# A minibinder against a group 1 truncated hemoglobin

Target, a group 1 truncated hemoglobin from Pseudomonadota: MRKLLLLSVMLSGMAGNIAYASGGESLYSRIGGQPVVAGVVDQMIEAVAHDPNVNQSFDKVNLKRLKEKLAEQICALSGGGCIYTGDEMKLVHKGLRINEREFFYLVEALREALDSHGVAQSEKNELLAILAPMKRLIVEK

Starting binder, 85 residues: SEERLARFRRLVREAAEIVDRLEASVESGEVSEEDVELLRLGTAANFEIEAELGENPEGISPELKAEALRVINRFDRARRELRAQ

Backbone model:
């Protein structure tokens, strides 16, 4: 009797925690969380920093800081629970003066990095849709 | 608005035409300078489609959204296949 009661209490506690933990799986979690996002951003930024079509736009940019802030922004926008500050992101992108053509090299590098990290098509489409508004903050007109 | 929706439908059609051209190149196995430019144009068109889906989700019917996503998925597959060549 006492052993069965203890098992019942433990199962109730575990079920409650499992339900809460699973009840809001974010896009961030579905794409692989911090390890995948960090790897995607690292690959994306390294690719454009070495691409002769765009690399001059990155000559004076702190790439380590850019990677960190992009990863934080992706985390925040995709539901990962990170703190997003619009002013800090504007500051990071302010030194990055790219035109629309150069911006699309960034988009292609992102698509390639997501593919390399095994991100499924539906998650990739969702991510690009939530990141698309950033173009207005990044591209100089 | 009706104007915004008409522009979006035109964008989807233009993206589909680009994808049609890229898919033909995949089938033939011949990649040209024209395909490089088509990839750039397709990237821009698909990004604008995704921006509209993200910014105006209620203004786009489920049927039009599904059509747009099919074009995006076709482009992304064609892009991957051309790069594998």
């Amino acid at each position: 009797m006492r052993k069965l009661l203890l098992l019942s209490v433990m199962l109730s506690g575990m079920a409650g925690n499992i339900a809460y933990a699973s009840g809001g799986e974010s896009l961030y979690s579905r794409i692989g969380g911090q390890p995948v996002v960090a790897g995607v951003v690292d690959q994306m930024i390294e690719a454009v920093a070495h691409d002769p079509n765009v690399n001059q736009s990155f000559d004076k940019v702190n790439l380590k800081r850019l990677k960190e802030k992009l990863a934080e922004q992706i985390c925040a926008l995709s539901g990962g629970g990170c703190i997003y500050t619009g002013d800090e992101m504007k500051l990071v992108h302010k030194g990055l003066r790219i035109n629309e053509r150069e911006f699309f090299y960034l988009v292609e590098a992102l698509r390639e990095a997501l593919d390399s990290h095994g991100v499924a098509q539906s998650e990739k489409n969702e991510l690009l849709a939530i990141l698309a508004p950033m173009k207005r903050l990044i591209v100089e007109k | 608005s009706e104007e915004r929706l008409a522009r979006f439908r035109r964008l989807v059609r233009e993206a589909a035409e680009i994808v049609d051209r890229l898919e033909a190149s995949v089938e033939s196995g011949e990649v040209s300078e024209e395909d490089v430019e088509l990839l750039r144009l397709g990237t821009a068109a698909n990004f604008e489609i995704e921006a509209e889906l993200g910014e105006n989700p209620e203004g786009i019917s489920p049927e039009l959204k599904a059509e747009a996503l099919r074009v995006i998925n076709r482009f992304d597959r064609a892009r991957r296949e051309l790069r594998a060549q």

The site was a helical surface of the target. Binder helix 2 lay across a nonpolar patch that included the target's Phe104, Val107, Leu128 and Ala132, and reached its Lys135 and Arg136 with glutamates. Binder helix 3 faced a polar stretch containing the target's Arg111, Glu112, Asp115, Gln121, Lys124 and Asn125.

All structures and outcomes here were predicted by computer, and none was confirmed by experiment. Each variant was made from the best design so far, the incumbent, and compared with it. Replacements always refer to the binder.

## The charged contacts and the nonpolar patch

Asp76→Ala with Arg83→Lys, both in helix 3, scored far below the starting design. No reliable complex was predicted. Asp76 had formed salt bridges with the target's Arg111 and Lys124 and a hydrogen bond with Gln121, none of which a methyl group can supply. Lysine kept the charge that Arg83 had offered to target Glu112, so the aspartate seemed the likelier loss.

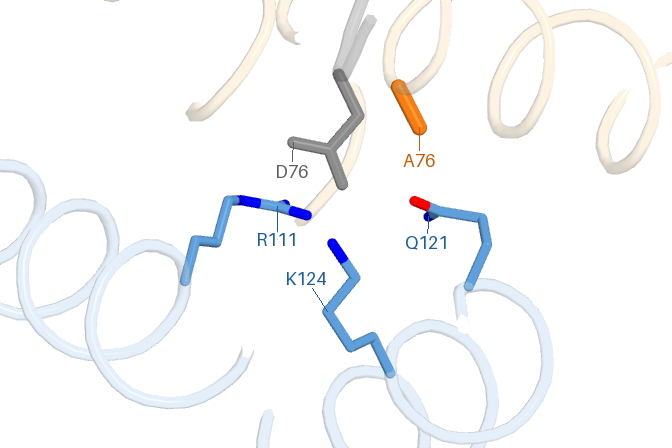
Asp76→Ala beside target Arg111, Gln121 and Lys124, with the old side chain gray, the new one orange and target residues blue. Here and below, any dashes link polar atoms that lie close in one sampled model; the description keeps to bonds found in a majority of the models.

Glu37→Arg and Ala44→Gly, in helix 2, together scored below the incumbent. Neither side chain at position 37 had a steady contact with the target. Ala44 had rested against target Phe104, and glycine gave up that contact. Glycine also tends to destabilize helices, which may have added to the cost.

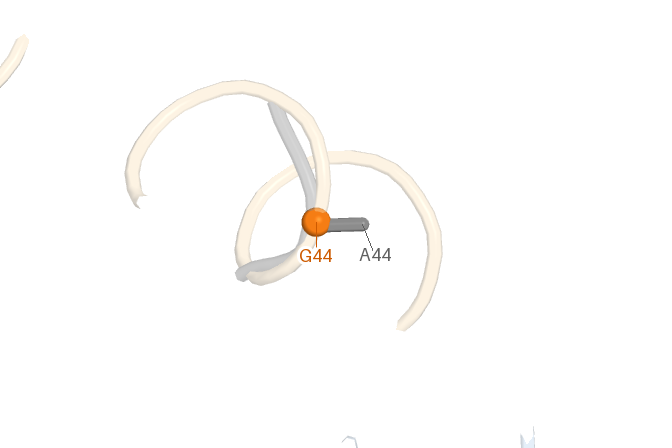
Ala44→Gly, with the old binder laid onto the new pose and no target residue near enough to draw.

The variant combining Glu48→Val in helix 2 and Arg80→Lys in helix 3 scored far below the incumbent. Its placement on the target was uncertain. Valine could not replace the salt bridge from Glu48 to target Lys135, and it suits helices less well. Arg80 had packed against target Asp115 and hydrogen-bonded to Gln121, but its replacement was chemically the milder one.

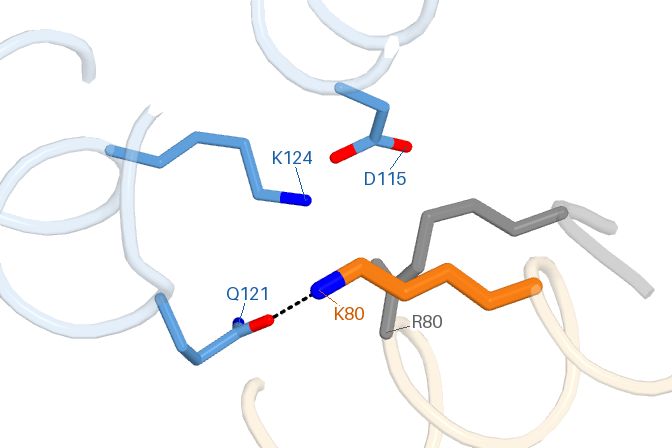
Arg80→Lys near target Asp115, Gln121 and Lys124.

Ala45→Ile with Glu50→Tyr, both in helix 2, scored far above the incumbent, and both were carried forward. Glu50 had bridged to target Arg111 while lying against the nonpolar Leu128. Tyrosine gave up the bridge but covered target Asn125, Leu128 and Ala129 and hydrogen-bonded to Asn125. A ring with a polar tip plausibly suited this mixed surface. Binder Ala51 also settled onto target Ala132, while Thr43 lost its hold on target Glu108. Position 45 made no steady contact either way, though an indirect contribution remained possible.

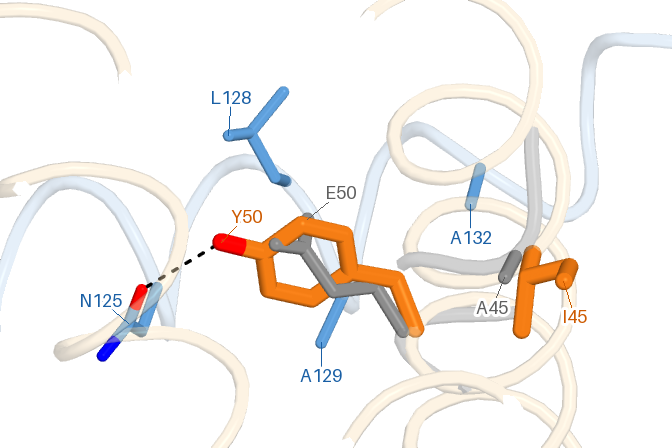
Glu50→Tyr and Ala45→Ile with target Asn125, Leu128, Ala129 and Ala132, the old binder laid onto the new pose.

## Around target Phe104 and Gln121

Thr43→Ser in helix 2, paired with Asn73→Asp in helix 3, scored below the new incumbent. Serine stayed against target Phe104 and added a hydrogen bond to Glu108. Asp73 still touched target Gln121 but lost the hydrogen bond to Asn125, perhaps because a carboxylate cannot donate one as an amide can. Nearby, the salt bridge to target Asp115 passed from binder Arg79 to Arg80.

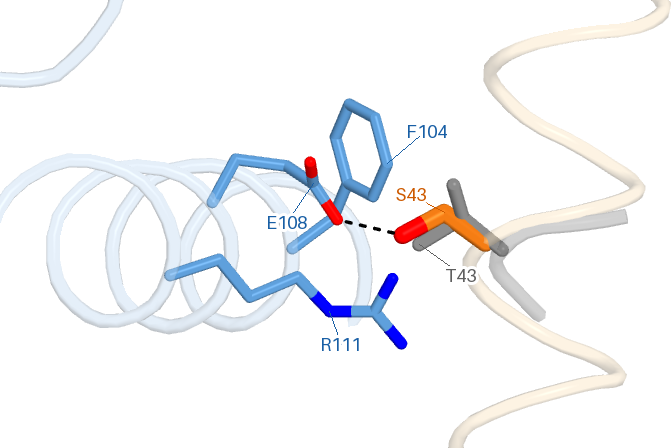
Thr43→Ser beside target Phe104, Glu108 and Arg111.

With Glu55→Trp in helix 2 and Asp76→Gln in helix 3, the design scored far below the incumbent. It had no dependable pose. Glu55 had lain on target Pro133 and paired with Arg136, while Asp76 had paired with target Lys124 and hydrogen-bonded to Gln121. Each replacement removed a negative charge facing a positive one, and either could have been responsible.

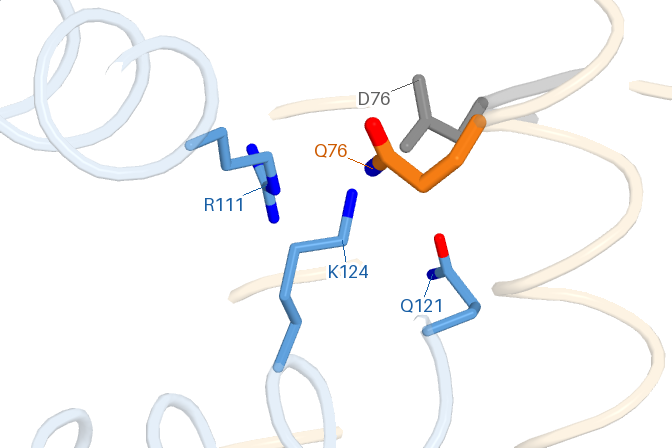
Asp76→Gln near target Arg111, Gln121 and Lys124.

Thr43→Ser together with Phe47→Ile, both in helix 2, scored above the incumbent and took its place. Ser43 again hydrogen-bonded to target Glu108. Phe47 had reached target Phe103, Phe104, Val107, Ala132 and Lys135, whereas the smaller isoleucine kept only Phe104 and Val107. Binder Arg80 also lost its hydrogen bond to target Gln121. The serine's bond may have helped, but the contacts did not clearly explain the gain.

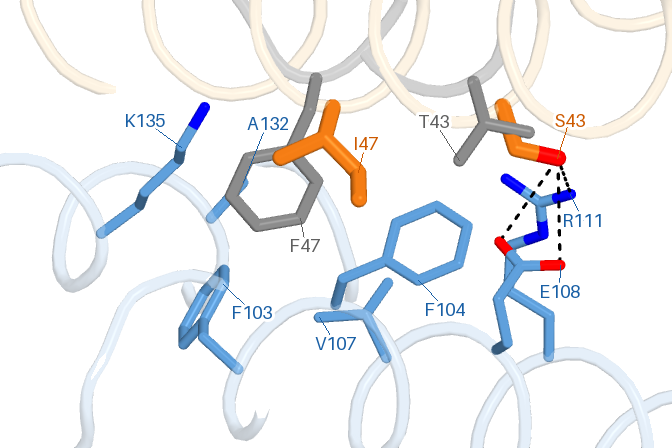
Phe47→Ile and Thr43→Ser among target Phe103, Phe104, Val107, Glu108, Arg111, Ala132 and Lys135.

## The rims at target Arg136 and Lys124

Asn46→Arg and Glu55→Phe, in helix 2, scored far below the incumbent. The prediction found no convincing binding mode. Asn46 had only grazed target Arg111, and arginine there would have brought like charges together. Phenylalanine, like tryptophan before it, put a bulky neutral ring where Glu55 had paired with target Arg136.

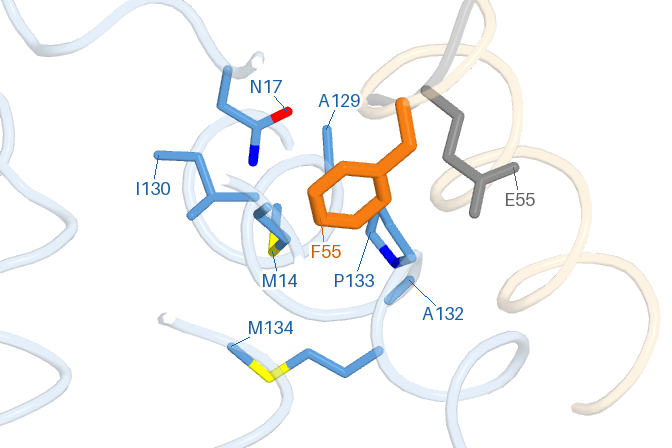
Glu55→Phe with target Ala129, Ile130, Ala132, Pro133 and Met134, the variant laid onto the earlier design's pose.

Arg4→Lys in helix 1 with Arg80→Tyr in helix 3 scored about level with the incumbent and was not kept. Lys4 left a positive charge near target Arg136, as before. Tyr80 removed the one near target Lys124 but found no steady contact of its own. By this stage, arginine at position 80 appeared dispensable.

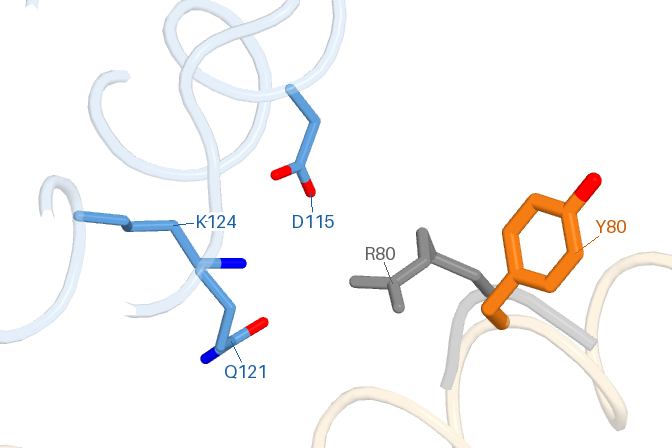
Arg80→Tyr near target Asp115, Gln121 and Lys124.

Ala51→Met and Glu52→Arg in helix 2, combined with Asp76→Asn in helix 3, scored far below the incumbent. The complex could not be modelled with confidence. Ala51 had fitted against target Ala132, and Glu52 had formed a salt bridge with target Arg136 that the charge reversal would turn into repulsion. Asparagine preserved the shape of Asp76 without its charge for target Lys124. The three effects could not be separated.

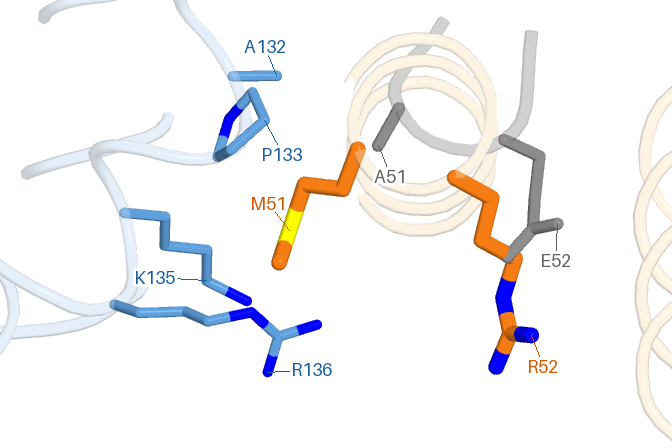
Ala51→Met and Glu52→Arg beside target Ala132, Pro133, Lys135 and Arg136.

## Target Asn125 and the basic edge

Glu48→Ala in helix 2 with Asn73→Asp in helix 3 also scored far below the incumbent. Alanine lost the salt bridges from Glu48 to target Lys135 and Arg136. Asp73 kept a hydrogen bond to target Gln121 but again had none to Asn125, and binder Arg79 lost its bridge to target Glu112. The drop was larger than in the earlier Asp73 variant, which suggested a role for Glu48, although the backgrounds differed.

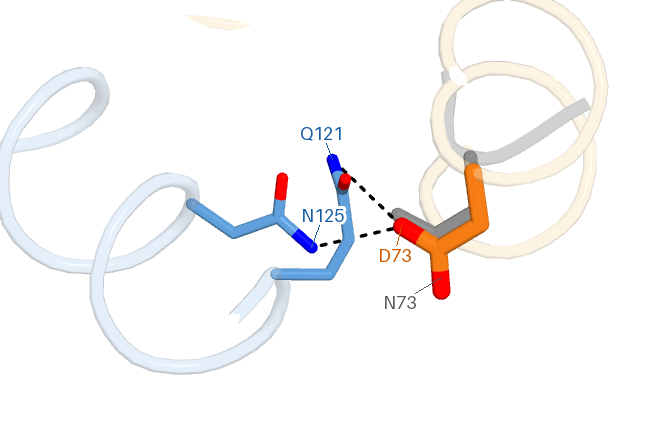
Asn73→Asp facing target Gln121 and Asn125.

The helix 2 pair Leu53→Glu and Glu55→Leu scored far below the incumbent. Position 53 only brushed target Ala129, before and after. Leu55 packed against target Pro133 and Arg136 but could form no salt bridge. Alongside the aromatic replacements, this suggested that nonpolar contact was no substitute for charge at position 55. Losing Leu53 might also have disturbed the binder's own packing.

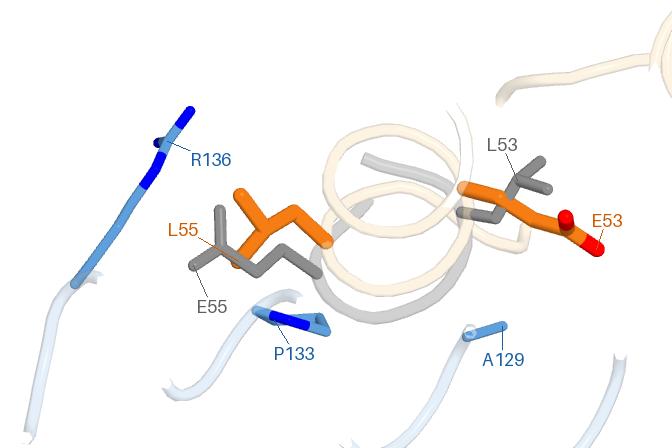
Glu55→Leu and Leu53→Glu near target Ala129, Pro133 and Arg136.

A variant with Ala44→Lys in helix 2 and Asn73→Ser and Arg83→Phe in helix 3 scored far below the incumbent. Lys44 lay against target Phe104, which alanine by then scarcely reached. The shorter Ser73, however, lost the hydrogen bonds to target Gln121 and Asn125, and Phe83 gave up the salt bridge to target Glu112. These polar losses probably outweighed the added packing.

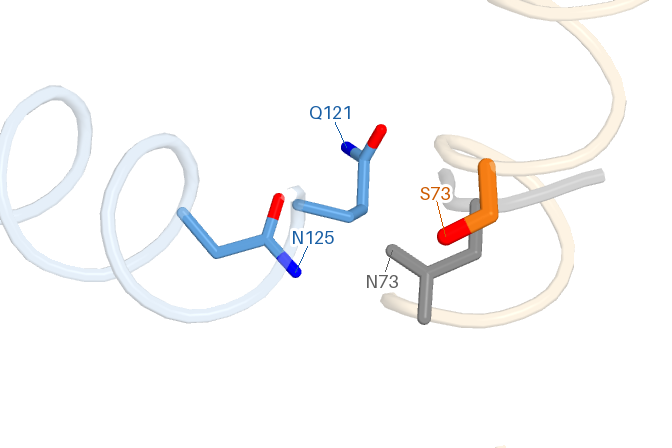
Asn73→Ser facing target Gln121 and Asn125.

## The middle of helix 2

Ile45→Ala, Ile47→Phe and Tyr50→Asp together scored far below the incumbent. Position 45 still had no steady target contact, and Phe47 regained its broad reach from target Phe103 to Lys135. Asp50 touched target Leu128 and Ala129 but lost both the packing and the hydrogen bond at Asn125. A short, charged side chain seemed a poor cover for this largely nonpolar spot. Binder Leu69 also came away from target Asn125, and Ser43 from target Phe104.

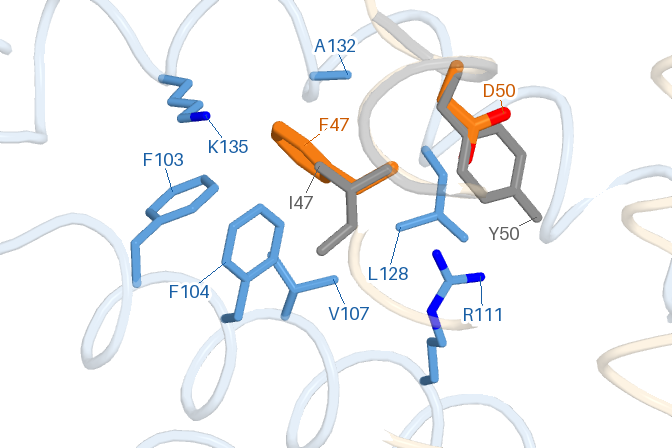
Ile47→Phe and Tyr50→Asp among target Phe103, Phe104, Val107, Arg111, Leu128, Ala132 and Lys135.

Ile47→Phe with the loop replacements Ser32→Thr and Gln85→Arg scored roughly even with the incumbent, which stayed. Neither loop position engaged the target. Phe47 again spread across the nonpolar patch, and Ser43 again lost contact with target Phe104. Either isoleucine or phenylalanine therefore seemed acceptable at position 47, which pointed to positions 45 and 50 for the preceding drop.

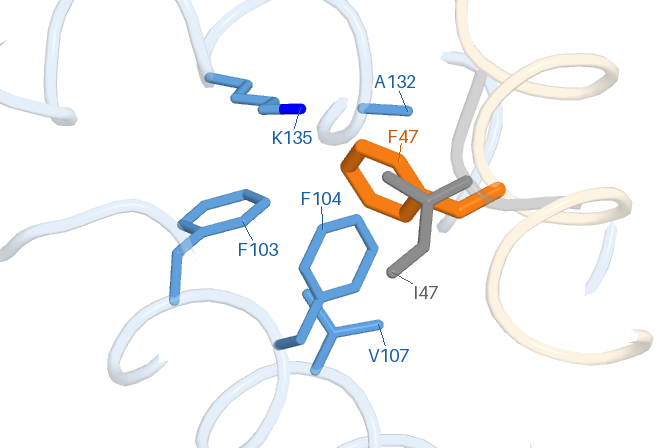
Ile47→Phe against target Phe103, Phe104, Val107, Ala132 and Lys135.

## Target Arg111 and the flanks of the patch

Arg7→Glu in helix 1, Ala44→Glu in helix 2 and Arg79→Glu in helix 3 scored above the incumbent, and all three were carried forward. Arg7 had placed a like charge near target Arg136, which Glu7 removed. Glu44 packed on target Phe104. Arg79 had bridged to target Glu112 while sitting close to Arg111, whereas Glu79 bridged to Arg111, at the price of lying near Glu108. A better match to the target's arginines was a plausible explanation, though no replacement was tested alone.

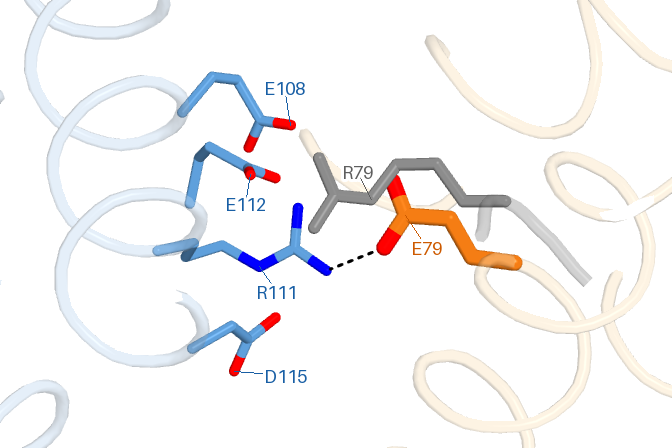
Arg79→Glu among target Glu108, Arg111, Glu112 and Asp115.

Gly54→Gln in helix 2 with Leu69→Val in helix 3 scored below that incumbent. Glutamine packed against target Ala129, Ile130 and Pro133, where glycine had made only glancing contact, but the shorter Val69 withdrew from target Asn125. Binder Ile47 also lost its packing on target Phe104, and Glu55 its packing on target Arg136. The added bulk at position 54 may have nudged helix 2 out of place.

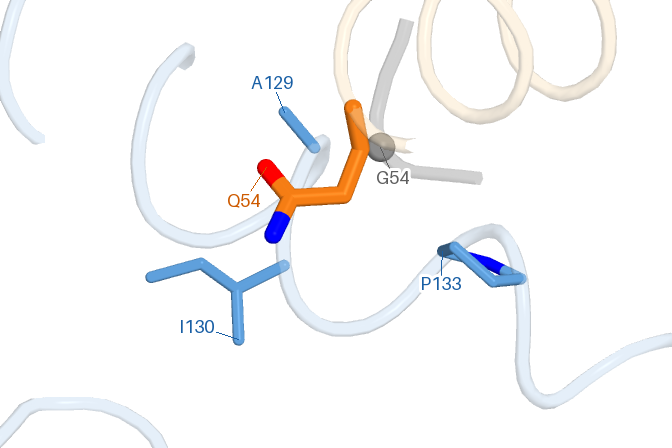
Gly54→Gln beside target Ala129, Ile130 and Pro133.

Ser43→Ile and Ala51→Leu, both in helix 2, scored about the same as the incumbent and were not adopted. Ile43 added packing on target Glu108, and Leu51 extended from target Ala132 to Pro133, while binder Glu48 lost its bridge to target Arg136. The surface accommodated the larger side chains with no net benefit.

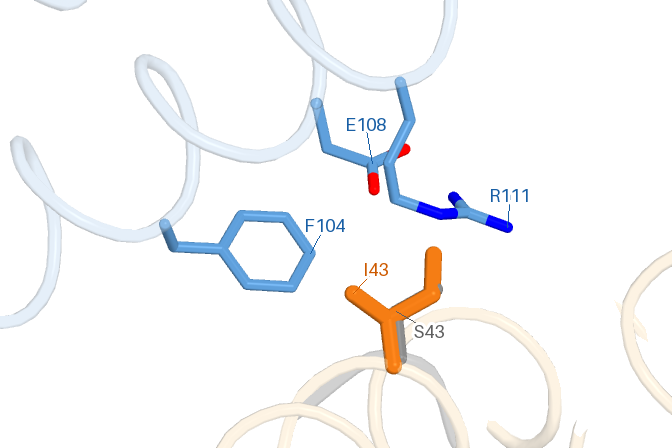
Ser43→Ile beside target Phe104, Glu108 and Arg111.

## The resulting interface

The best design carried Arg7→Glu, Thr43→Ser, Ala44→Glu, Ala45→Ile, Phe47→Ile, Glu50→Tyr and Arg79→Glu. It scored far above the start, and its interface was predicted with confidence.

Final binder: SEERLAEFRRLVREAAEIVDRLEASVESGEVSEEDVELLRLGSEINIEIYAELGENPEGISPELKAEALRVINRFDRAERELRAQ

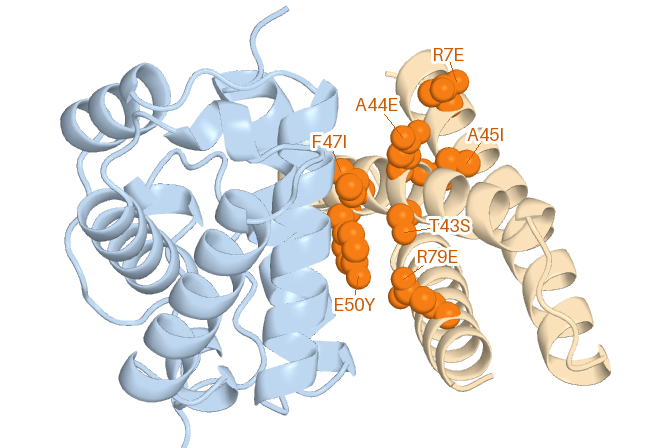
The whole final complex, with the target pale blue, the binder pale orange and side chains that differ from the start as orange spheres.

## What the target wants from a binder

The predictions favored a nonpolar center with acidic side chains around it, although every position was judged in combination with others. At the center, they favored tyrosine at binder position 50, covering target Leu128 and Ala129 and hydrogen-bonding to Asn125, and isoleucine or phenylalanine at 47, against target Phe104 and Val107. Positions 43 and 51 tolerated both small and larger side chains.

Around that center, they favored glutamates at binder positions 48, 52 and 55 for target Lys135 and Arg136, and aspartate at 76 for target Arg111, Lys124 and Gln121. Glutamate at 79, facing target Arg111, was part of an improved design. Asparagine at 73 suited the amides of target Gln121 and Asn125, with Leu69 packing alongside.

The predictions argued against removing the negative charge at 48, 55 or 76, reversing it at 52, putting an acid at 50, or exchanging Asn73 for aspartate or serine. Extra packing did not reliably help when it came at the expense of a salt bridge or hydrogen bond.